# Substitutions in a minibinder against a Brachionus 3D domain-containing protein

The target is a 3D domain-containing protein from Brachionus.

Target sequence: MNKLNLVLFFIISYLTSNDGLPRRKALVPENQYIGNKYLSDTDLDSLIHKYLEKKAKTKLIPFEATFYSKEEVKGHMPSSGVRGSTLKDALVGNGLLQVAVDPKVIPMFTRFNVKLWDGGESVKAIALDVGGSVNGKIIDIFVDKNSEAILLGRKKVMVELENK

Starting minibinder sequence: SNSIEFLMRAKIAYKIAGKIFKLLDILKEIAKGVLKQNGVPDEEADKFVDGLFDELKKDVKDMVKEYLKKQQ

Co-folded model of the target and the binder:
Amino acid sequence: MNKLNLVLFFIISYLTSNDGLPRRKALVPENQYIGNKYLSDTDLDSLIHKYLEKKAKTKLIPFEATFYSKEEVKGHMPSSGVRGSTLKDALVGNGLLQVAVDPKVIPMFTRFNVKLWDGGESVKAIALDVGGSVNGKIIDIFVDKNSEAILLGRKKVMVELENK
Amino acid sequence: SNSIEFLMRAKIAYKIAGKIFKLLDILKEIAKGVLKQNGVPDEEADKFVDGLFDELKKDVKDMVKEYLKKQQ
Repeated sequence: MNKLNLVLFFIISYLTSNDGLPRRKALVPENQYIGNKYLSDTDLDSLIHKYLEKKAKTKLIPFEATFYSKEEVKGHMPSSGVRGSTLKDALVGNGLLQVAVDPKVIPMFTRFNVKLWDGGESVKAIALDVGGSVNGKIIDIFVDKNSEAILLGRKKVMVELENK
Repeated sequence: SNSIEFLMRAKIAYKIAGKIFKLLDILKEIAKGVLKQNGVPDEEADKFVDGLFDELKKDVKDMVKEYLKKQQ
């Protein structure tokens, strides 16, 4: 059985036995006298709290993002001497997003994640550049065209540094 | 398609993927609990379920990337 079918099997088995996830409405007594093929309401609440606790320990740092284009740099290499991907290429999985940073905040060559959109999945990035106005919790994100930079404008993003 | 339309579609796809991954993280913990309650040792249940859900997340990421490549 392939891995997707296994996961779907677990989900379907759980949903068909319980008509969905148990409600949080807690009763003081729990039935713990019989072996249980499925999780109780108390067990589910515990797992949800562990998930929420883990998410609260994830360090997402708010940054201000601006965008600079490949057209603007006119073939100049980033300060690191290593060229990274534009946002378009990074969004399709072709390499790491080139980002200009304050090296005192994010060291050069650090790999990190950027959440461009609230609630969205992150993009894998790498610190490859610097800039005179890129100081503190500000980053400058490499895009292909000036029109993209104008559309994206100046916006709040969330940065997650990868743990080792 | 033009680069503006691409970025609009990328925003939607990444927001949807983010919601899917939040749901998958919850389901992952439920699956671990089910295996452990049915006698699978903690380390084996964690390793098996983490591997399954990592591959599922990779498949979702690949679907997003394939969708966006077609929008270029």

All structures and changes in binding described here are computed predictions, and none has been measured.

## K11Q

Binder K11, in the first helix, lies against the target's loop residue W117. Replacing it with glutamine is predicted to weaken binding. Q11 still meets W117, and binder Q37 gains a contact with target K37. Lysine's long, positively charged side chain may suit the tryptophan ring better, although the contacts do not establish this.

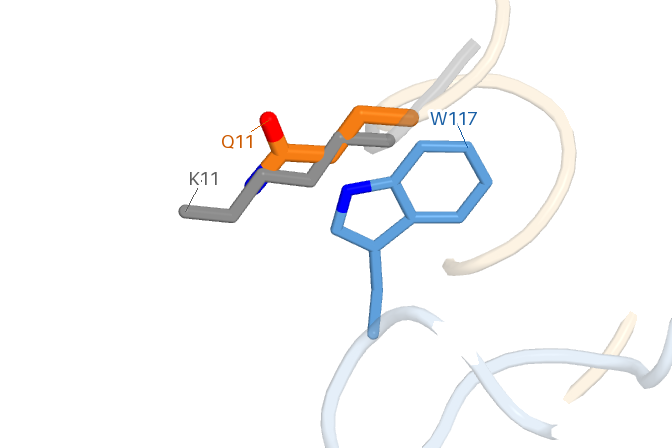
K11Q beside target W117, with the old side chain in gray, the new one in orange and target residues in blue. Only one of the repeated predictions is pictured each time, with dashes for its possible hydrogen bonds; the description keeps to bonds found in a majority of the models.

## Y14F + Q37Y + L56V

Binder Y14 sits among target L91, W117, E121 and V123, with a side-chain hydrogen bond to the L91 backbone and a backbone-to-backbone bond with E121. Binder Q37 grazes target Y38, L39 and D43, while binder L56, in the second helix, touches target L4 and V7.

This candidate ranks lower than the working design, which is still the starting sequence. F14 keeps the same neighbors but lacks the hydroxyl needed to bond to L91. Y37 rests against target Y38, and the shorter V56 loses steady contact. The missing hydrogen bond is a plausible cause, but the substitutions cannot be separated.

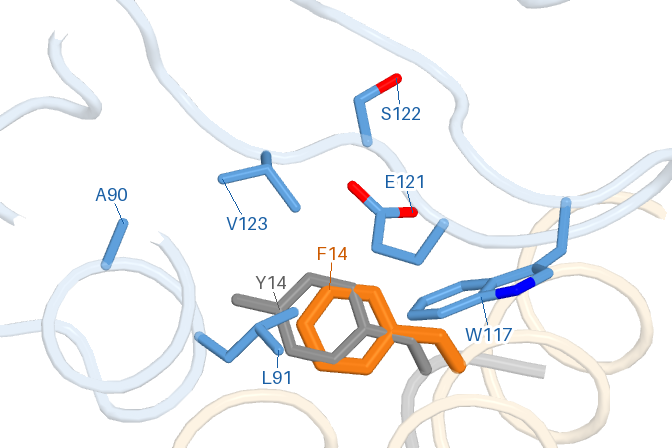
Y14F with target L91, W117, E121 and V123.

## Y14M + K19E + Q72A

Here methionine replaces the Y14 ring. Binder K19 only brushes target G119, and the binder's terminal Q72 touches target K88. Together the substitutions are expected to reduce affinity. M14 loses both the L91 hydrogen bond and the V123 contact, E19 remains peripheral, and A72 hardly reaches K88. A flexible, nonpolar chain may be a poor stand-in for tyrosine.

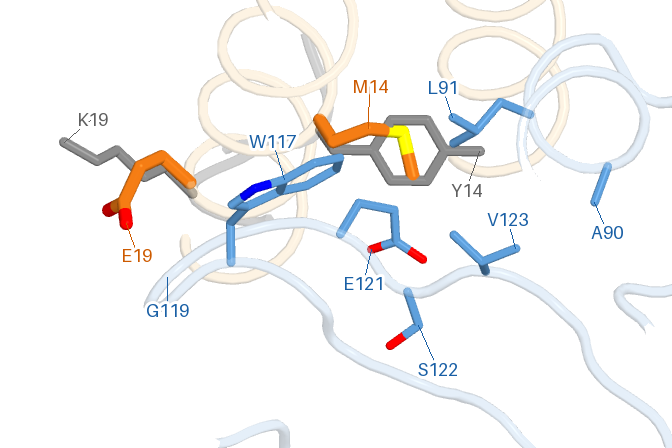
Y14M + K19E with target L91, W117, G119, E121 and V123.

## E55D

In the binder's second helix, E55 forms a salt bridge with target K3. Shortening it to aspartate is predicted to be harmless but brings no gain. D55 has no stable target contact, and binder L27 leaves target I11, which suggests that these contacts with the target's N-terminal segment contribute little.

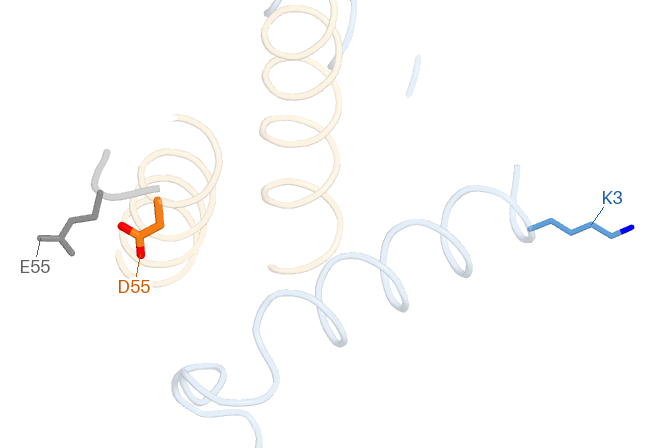
E55D with target K3.

## K15A + E29A + E55D

Binder K15 lies against target W117, binder E29 touches target L47, and E55 pairs with target K3. The combined candidate is predicted to bind more weakly. A15 gives up W117 and A29 only skims L47 and Y51, whereas D55 keeps the K3 salt bridge this time. Because E55D alone is neutral, the side-chain surface removed by one or both alanines is the likelier cause.

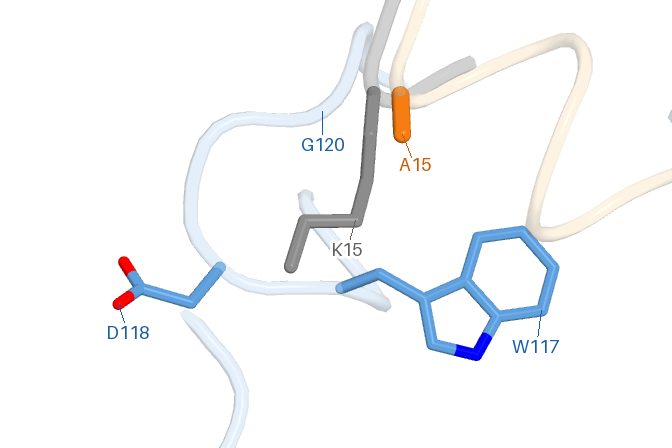
K15A with target W117, D118 and G120.

## K11Q + Y14W + K69R

Binder K11 and Y14 both meet target W117, and K69, late in the second helix, touches target V92. This set is expected to hurt binding severely. No reliable bound arrangement emerges, so new contacts cannot be assigned. K11Q is already unfavorable alone, and tryptophan may be too bulky for the space that tyrosine occupies.

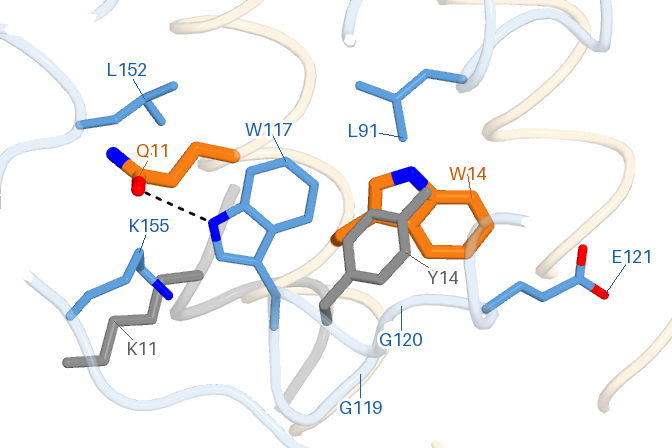
Y14W + K11Q with target L91, W117, E121 and L152.

## S3A + E29A + K69Y

Near the binder's N-terminus, S3 touches target E148; binder E29 and K69 touch target L47 and V92, respectively. The three substitutions are predicted to be harmful as a group. A3 stays beside E148, but A29 loses steady contact and Y69 only grazes V92. A new salt bridge from binder D25 to target K55 apparently fails to compensate. E29A has now appeared in two lower-ranked candidates, though never alone.

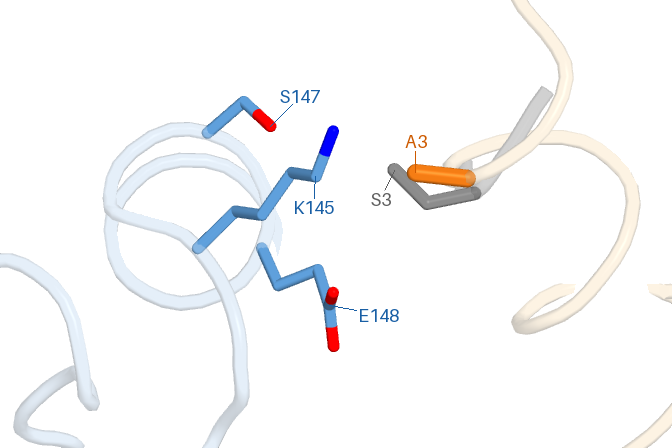
S3A with target K145, S147 and E148.

## F6R + I26L + K69V

Binder F6 covers target K88, L91 and V92, binder I26 rests against target Y51, and K69 adjoins V92. The candidate ranks far lower, and its position on the target cannot be modelled with confidence. Arginine in place of F6 would put a charge on a largely nonpolar patch next to a lysine. This seems the likeliest problem, although the other substitutions may contribute.

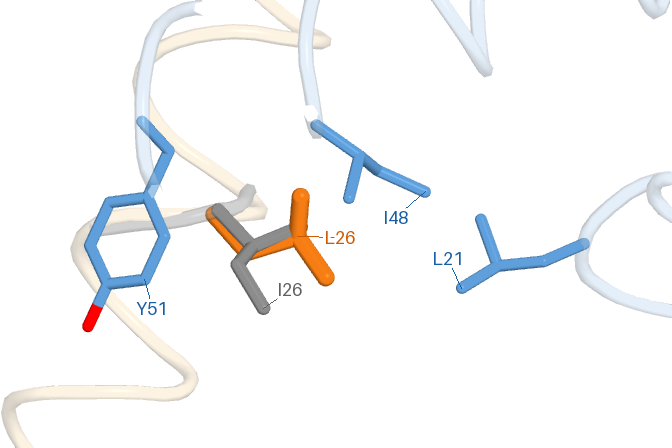
I26L, with the variant laid onto the earlier design's pose, near target L21, I48 and Y51.

## K65H

Binder K65, in the second helix, touches target V92 and G93. With histidine there, the candidate is predicted to bind more tightly and becomes the working design. H65 keeps both neighbors, and a compact, mostly uncharged ring may fit this uncharged surface better than lysine does. The benefit could also be indirect: binder K61 now reaches target E121 and hydrogen-bonds to the S122 backbone, and binder Q37 settles against target L39.

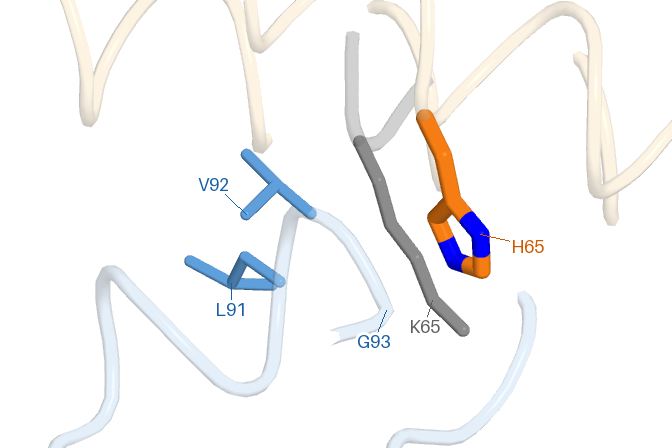
K65H with target L91, V92 and G93.

## K11Q + Q37K + K69R

In the new working design, binder Q37 touches target L39 and forms hydrogen bonds with target D43 and the backbone of target K37. Binder K11 and K69 still meet target W117 and V92. The candidate ranks about level with the working design and is set aside.

Binder K37 makes a salt bridge with D43, binder N38 bonds to the backbone of target K37, and R69 bonds to that of V92. Q11 remains against W117. These polar gains may offset the cost seen earlier for K11Q.

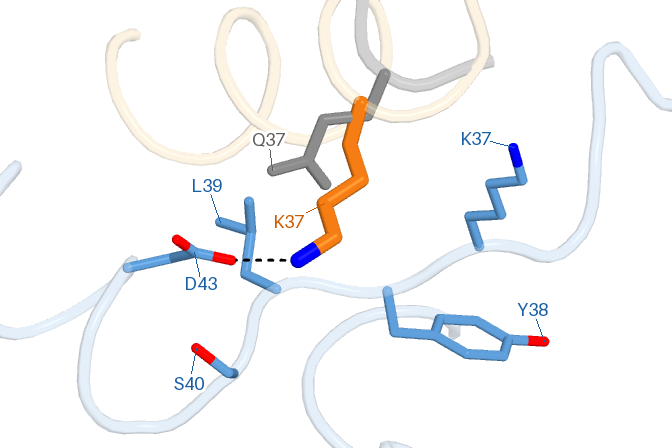
Q37K with target K37, Y38, L39 and D43.

## I4T + K22D + Q37K

Binder I4 touches target L151, K22 lies at the fringe of target Y51, and Q37 hydrogen-bonds to target D43. These substitutions are expected to enhance affinity, and all three are carried forward.

T4 retains L151. D22 forms a salt bridge with target K55, and binder K37 forms one with D43, while binder N38 bonds to the backbones of target N36 and K37. Better charge matching probably explains the gain, particularly as an acid replaces a lysine near K55, but no substitution is tested alone.

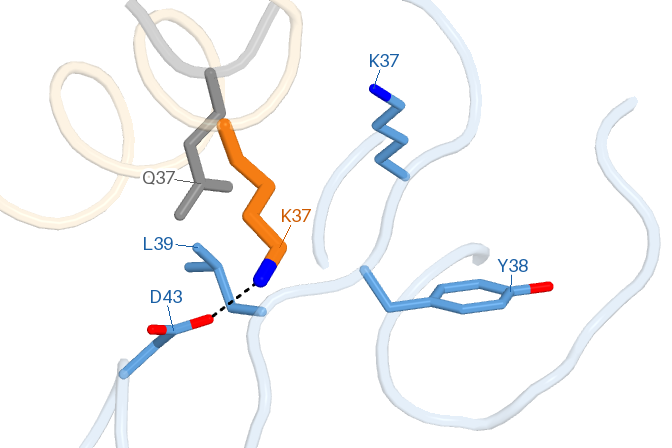
Q37K with target K37, Y38, L39 and D43.

## K69R

Binder K69 lies against target V92. Arginine at this position leaves predicted binding essentially unchanged, so lysine stays. R69 keeps the contact and adds a hydrogen bond to the V92 backbone. Such a bond near the end of a helix may do little more than replace one with water.

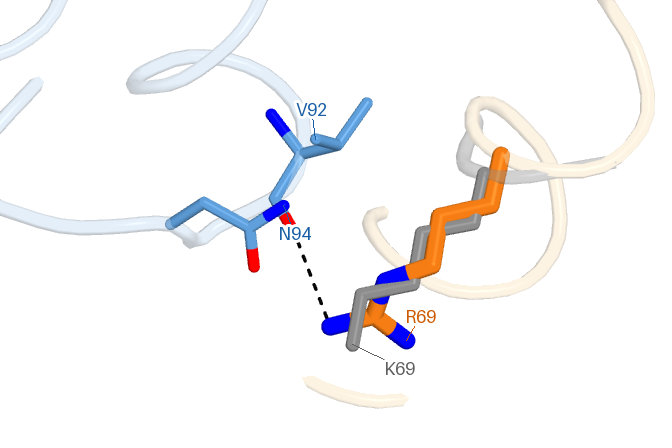
K69R with target V92 and N94.

## L52V

Binder L52, in the second helix, touches target K3 and L6. Valine is expected neither to help nor to hurt, and it is not kept. V52 loses both contacts and only brushes target L15, while binder L27 parts from target I11. As with E55D, the target's N-terminal segment appears to offer little.

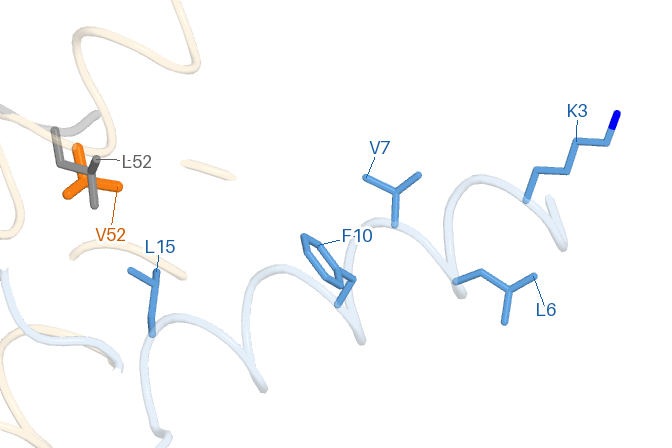
L52V with target K3, L6 and L15.

## T4I + L7F + K37W

Binder T4 meets target L151, L7 meets target E148 and L152, and binder K37 pairs with target D43. No appreciable change in affinity is predicted, and the working design stands. I4 keeps L151, and the larger F7 extends to target L87, K88 and L91. W37 touches D43 without a salt bridge, and binder V34 and N38 lose contacts nearby. Gains at one end of the helix may cancel losses at the other.

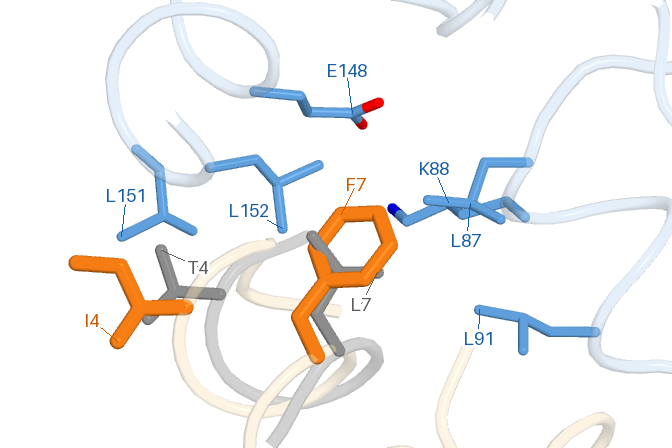
L7F + T4I with target L87, K88, L91, E148, L151 and L152.

## Y14D + F21L + I26T

Binder Y14 occupies its site between target L91 and W117, F21 touches target E121, and I26 touches target Y51. The candidate is predicted to bind much more weakly, and the model finds no dependable placement for it. All three substitutions remove nonpolar surface. Aspartate at position 14 would also bring a negative charge close to E121, which could be especially costly.

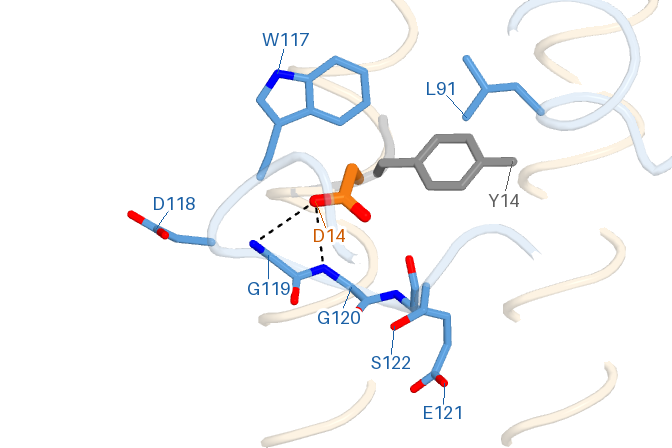
Y14D with target L91, W117, D118 and E121.

## Y14V + K15R + E29F

Binder Y14 and K15 both contact target W117, with Y14 also bonded to target L91, while E29 now only skims target L47 and Y51. A large reduction in affinity is expected.

V14 keeps W117 and the backbone bond with target E121 but no longer reaches L91 or V123, and binder K61 loses a salt bridge with E121. R15 bonds to the target's D118 backbone, and F29 lies against target K50, Y51 and K54. These additions apparently cannot make up for the missing tyrosine, in keeping with every other replacement of Y14.

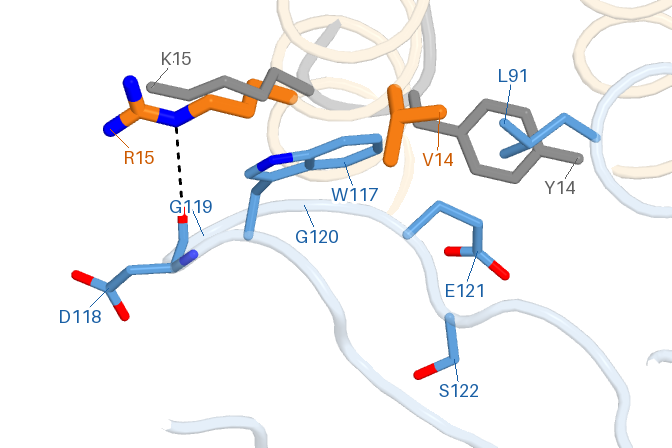
Y14V + K15R with target L91, W117, D118, G120 and E121.

## K15Q

Binder K15 rests against target W117. Glutamine ranks about the same and is not adopted on its own. Q15 preserves that contact and bonds to the target's D118 backbone, while the salt bridge between binder K61 and target E121 disappears. A positive charge therefore seems unnecessary at position 15.

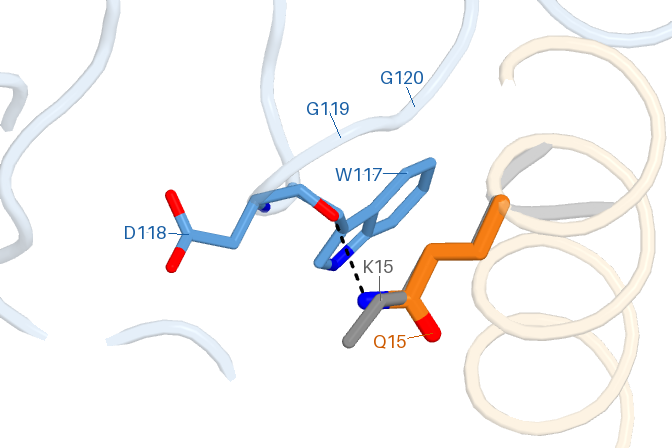
K15Q with target W117, D118 and G120.

## K15Q + K28E + K61M

Binder K15 touches target W117, and binder K28 has no lasting target contact. Binder K61 pairs with target E121 and bonds to the S122 backbone. This combination is predicted to be helpful and becomes the working design.

Q15 again meets W117 and bonds to the D118 backbone, E28 stays clear of the target, and M61 only grazes E121. Elsewhere, binder Y14 gains contact with S122, and binder D25 forms a salt bridge with target K55. Since K15Q alone is neutral, the gain probably involves K28E or K61M. A less positive binder may suit the lysine-bearing target helix, but the contacts at the substituted positions do not explain the result.

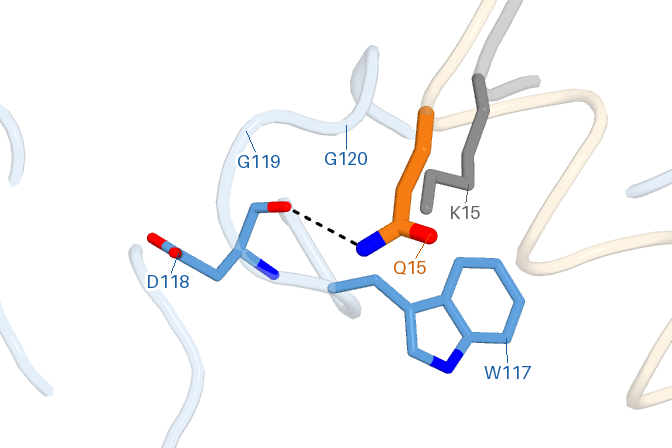
K15Q with target W117, D118, G119 and G120.

## The design with I4T + K15Q + K22D + K28E + Q37K + K61M + K65H

This last working design is the best overall. It is predicted to bind far more tightly than the starting sequence, and its interface is modelled with confidence.

Final minibinder sequence: SNSTEFLMRAKIAYQIAGKIFDLLDILEEIAKGVLKKNGVPDEEADKFVDGLFDELKKDVMDMVHEYLKKQQ

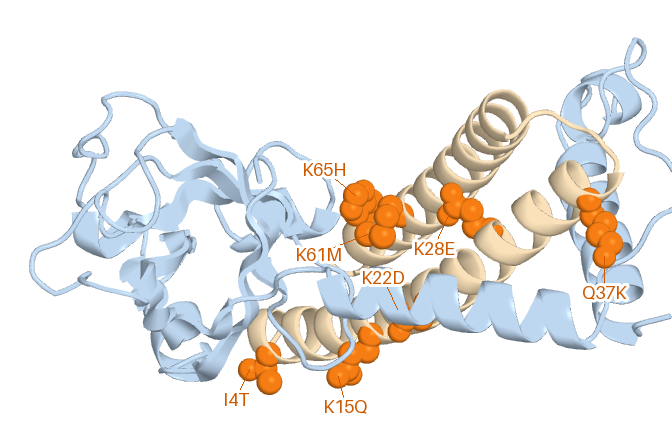
The whole final complex, with the target in pale blue, the binder in pale orange and side chains that differ from the start as orange spheres.

## What the predictions favor against this target

The binder's first helix carries most of the interface. At position 14 the predictions favor tyrosine, which fills the space among target L91, W117, E121 and V123 and hydrogen-bonds to the L91 backbone. Every candidate that replaces it ranks lower, though each carries other substitutions too. Around it, the preferred design has nonpolar side chains at binder positions 6 and 7, against target L91, V92 and L152, and at 26, against target Y51. Target W117 favors lysine over glutamine at binder position 11 and accepts either at 15.

Farther along the helix, the predictions favor complementary charges: acidic binder residues at 22, 25 and 29 facing target K55 and K54, and lysine at 37 facing target D43. In the second helix, histidine at 65, beside target V92 and G93, is the only substitution predicted to help on its own.

The changes to avoid, judging mostly from combined substitutions, are replacing Y14, putting a charge at binder position 6, and trimming positions 15 or 29 to alanine. Contacts with the target's N-terminal segment appear dispensable, and an added hydrogen bond does not by itself ensure tighter predicted binding.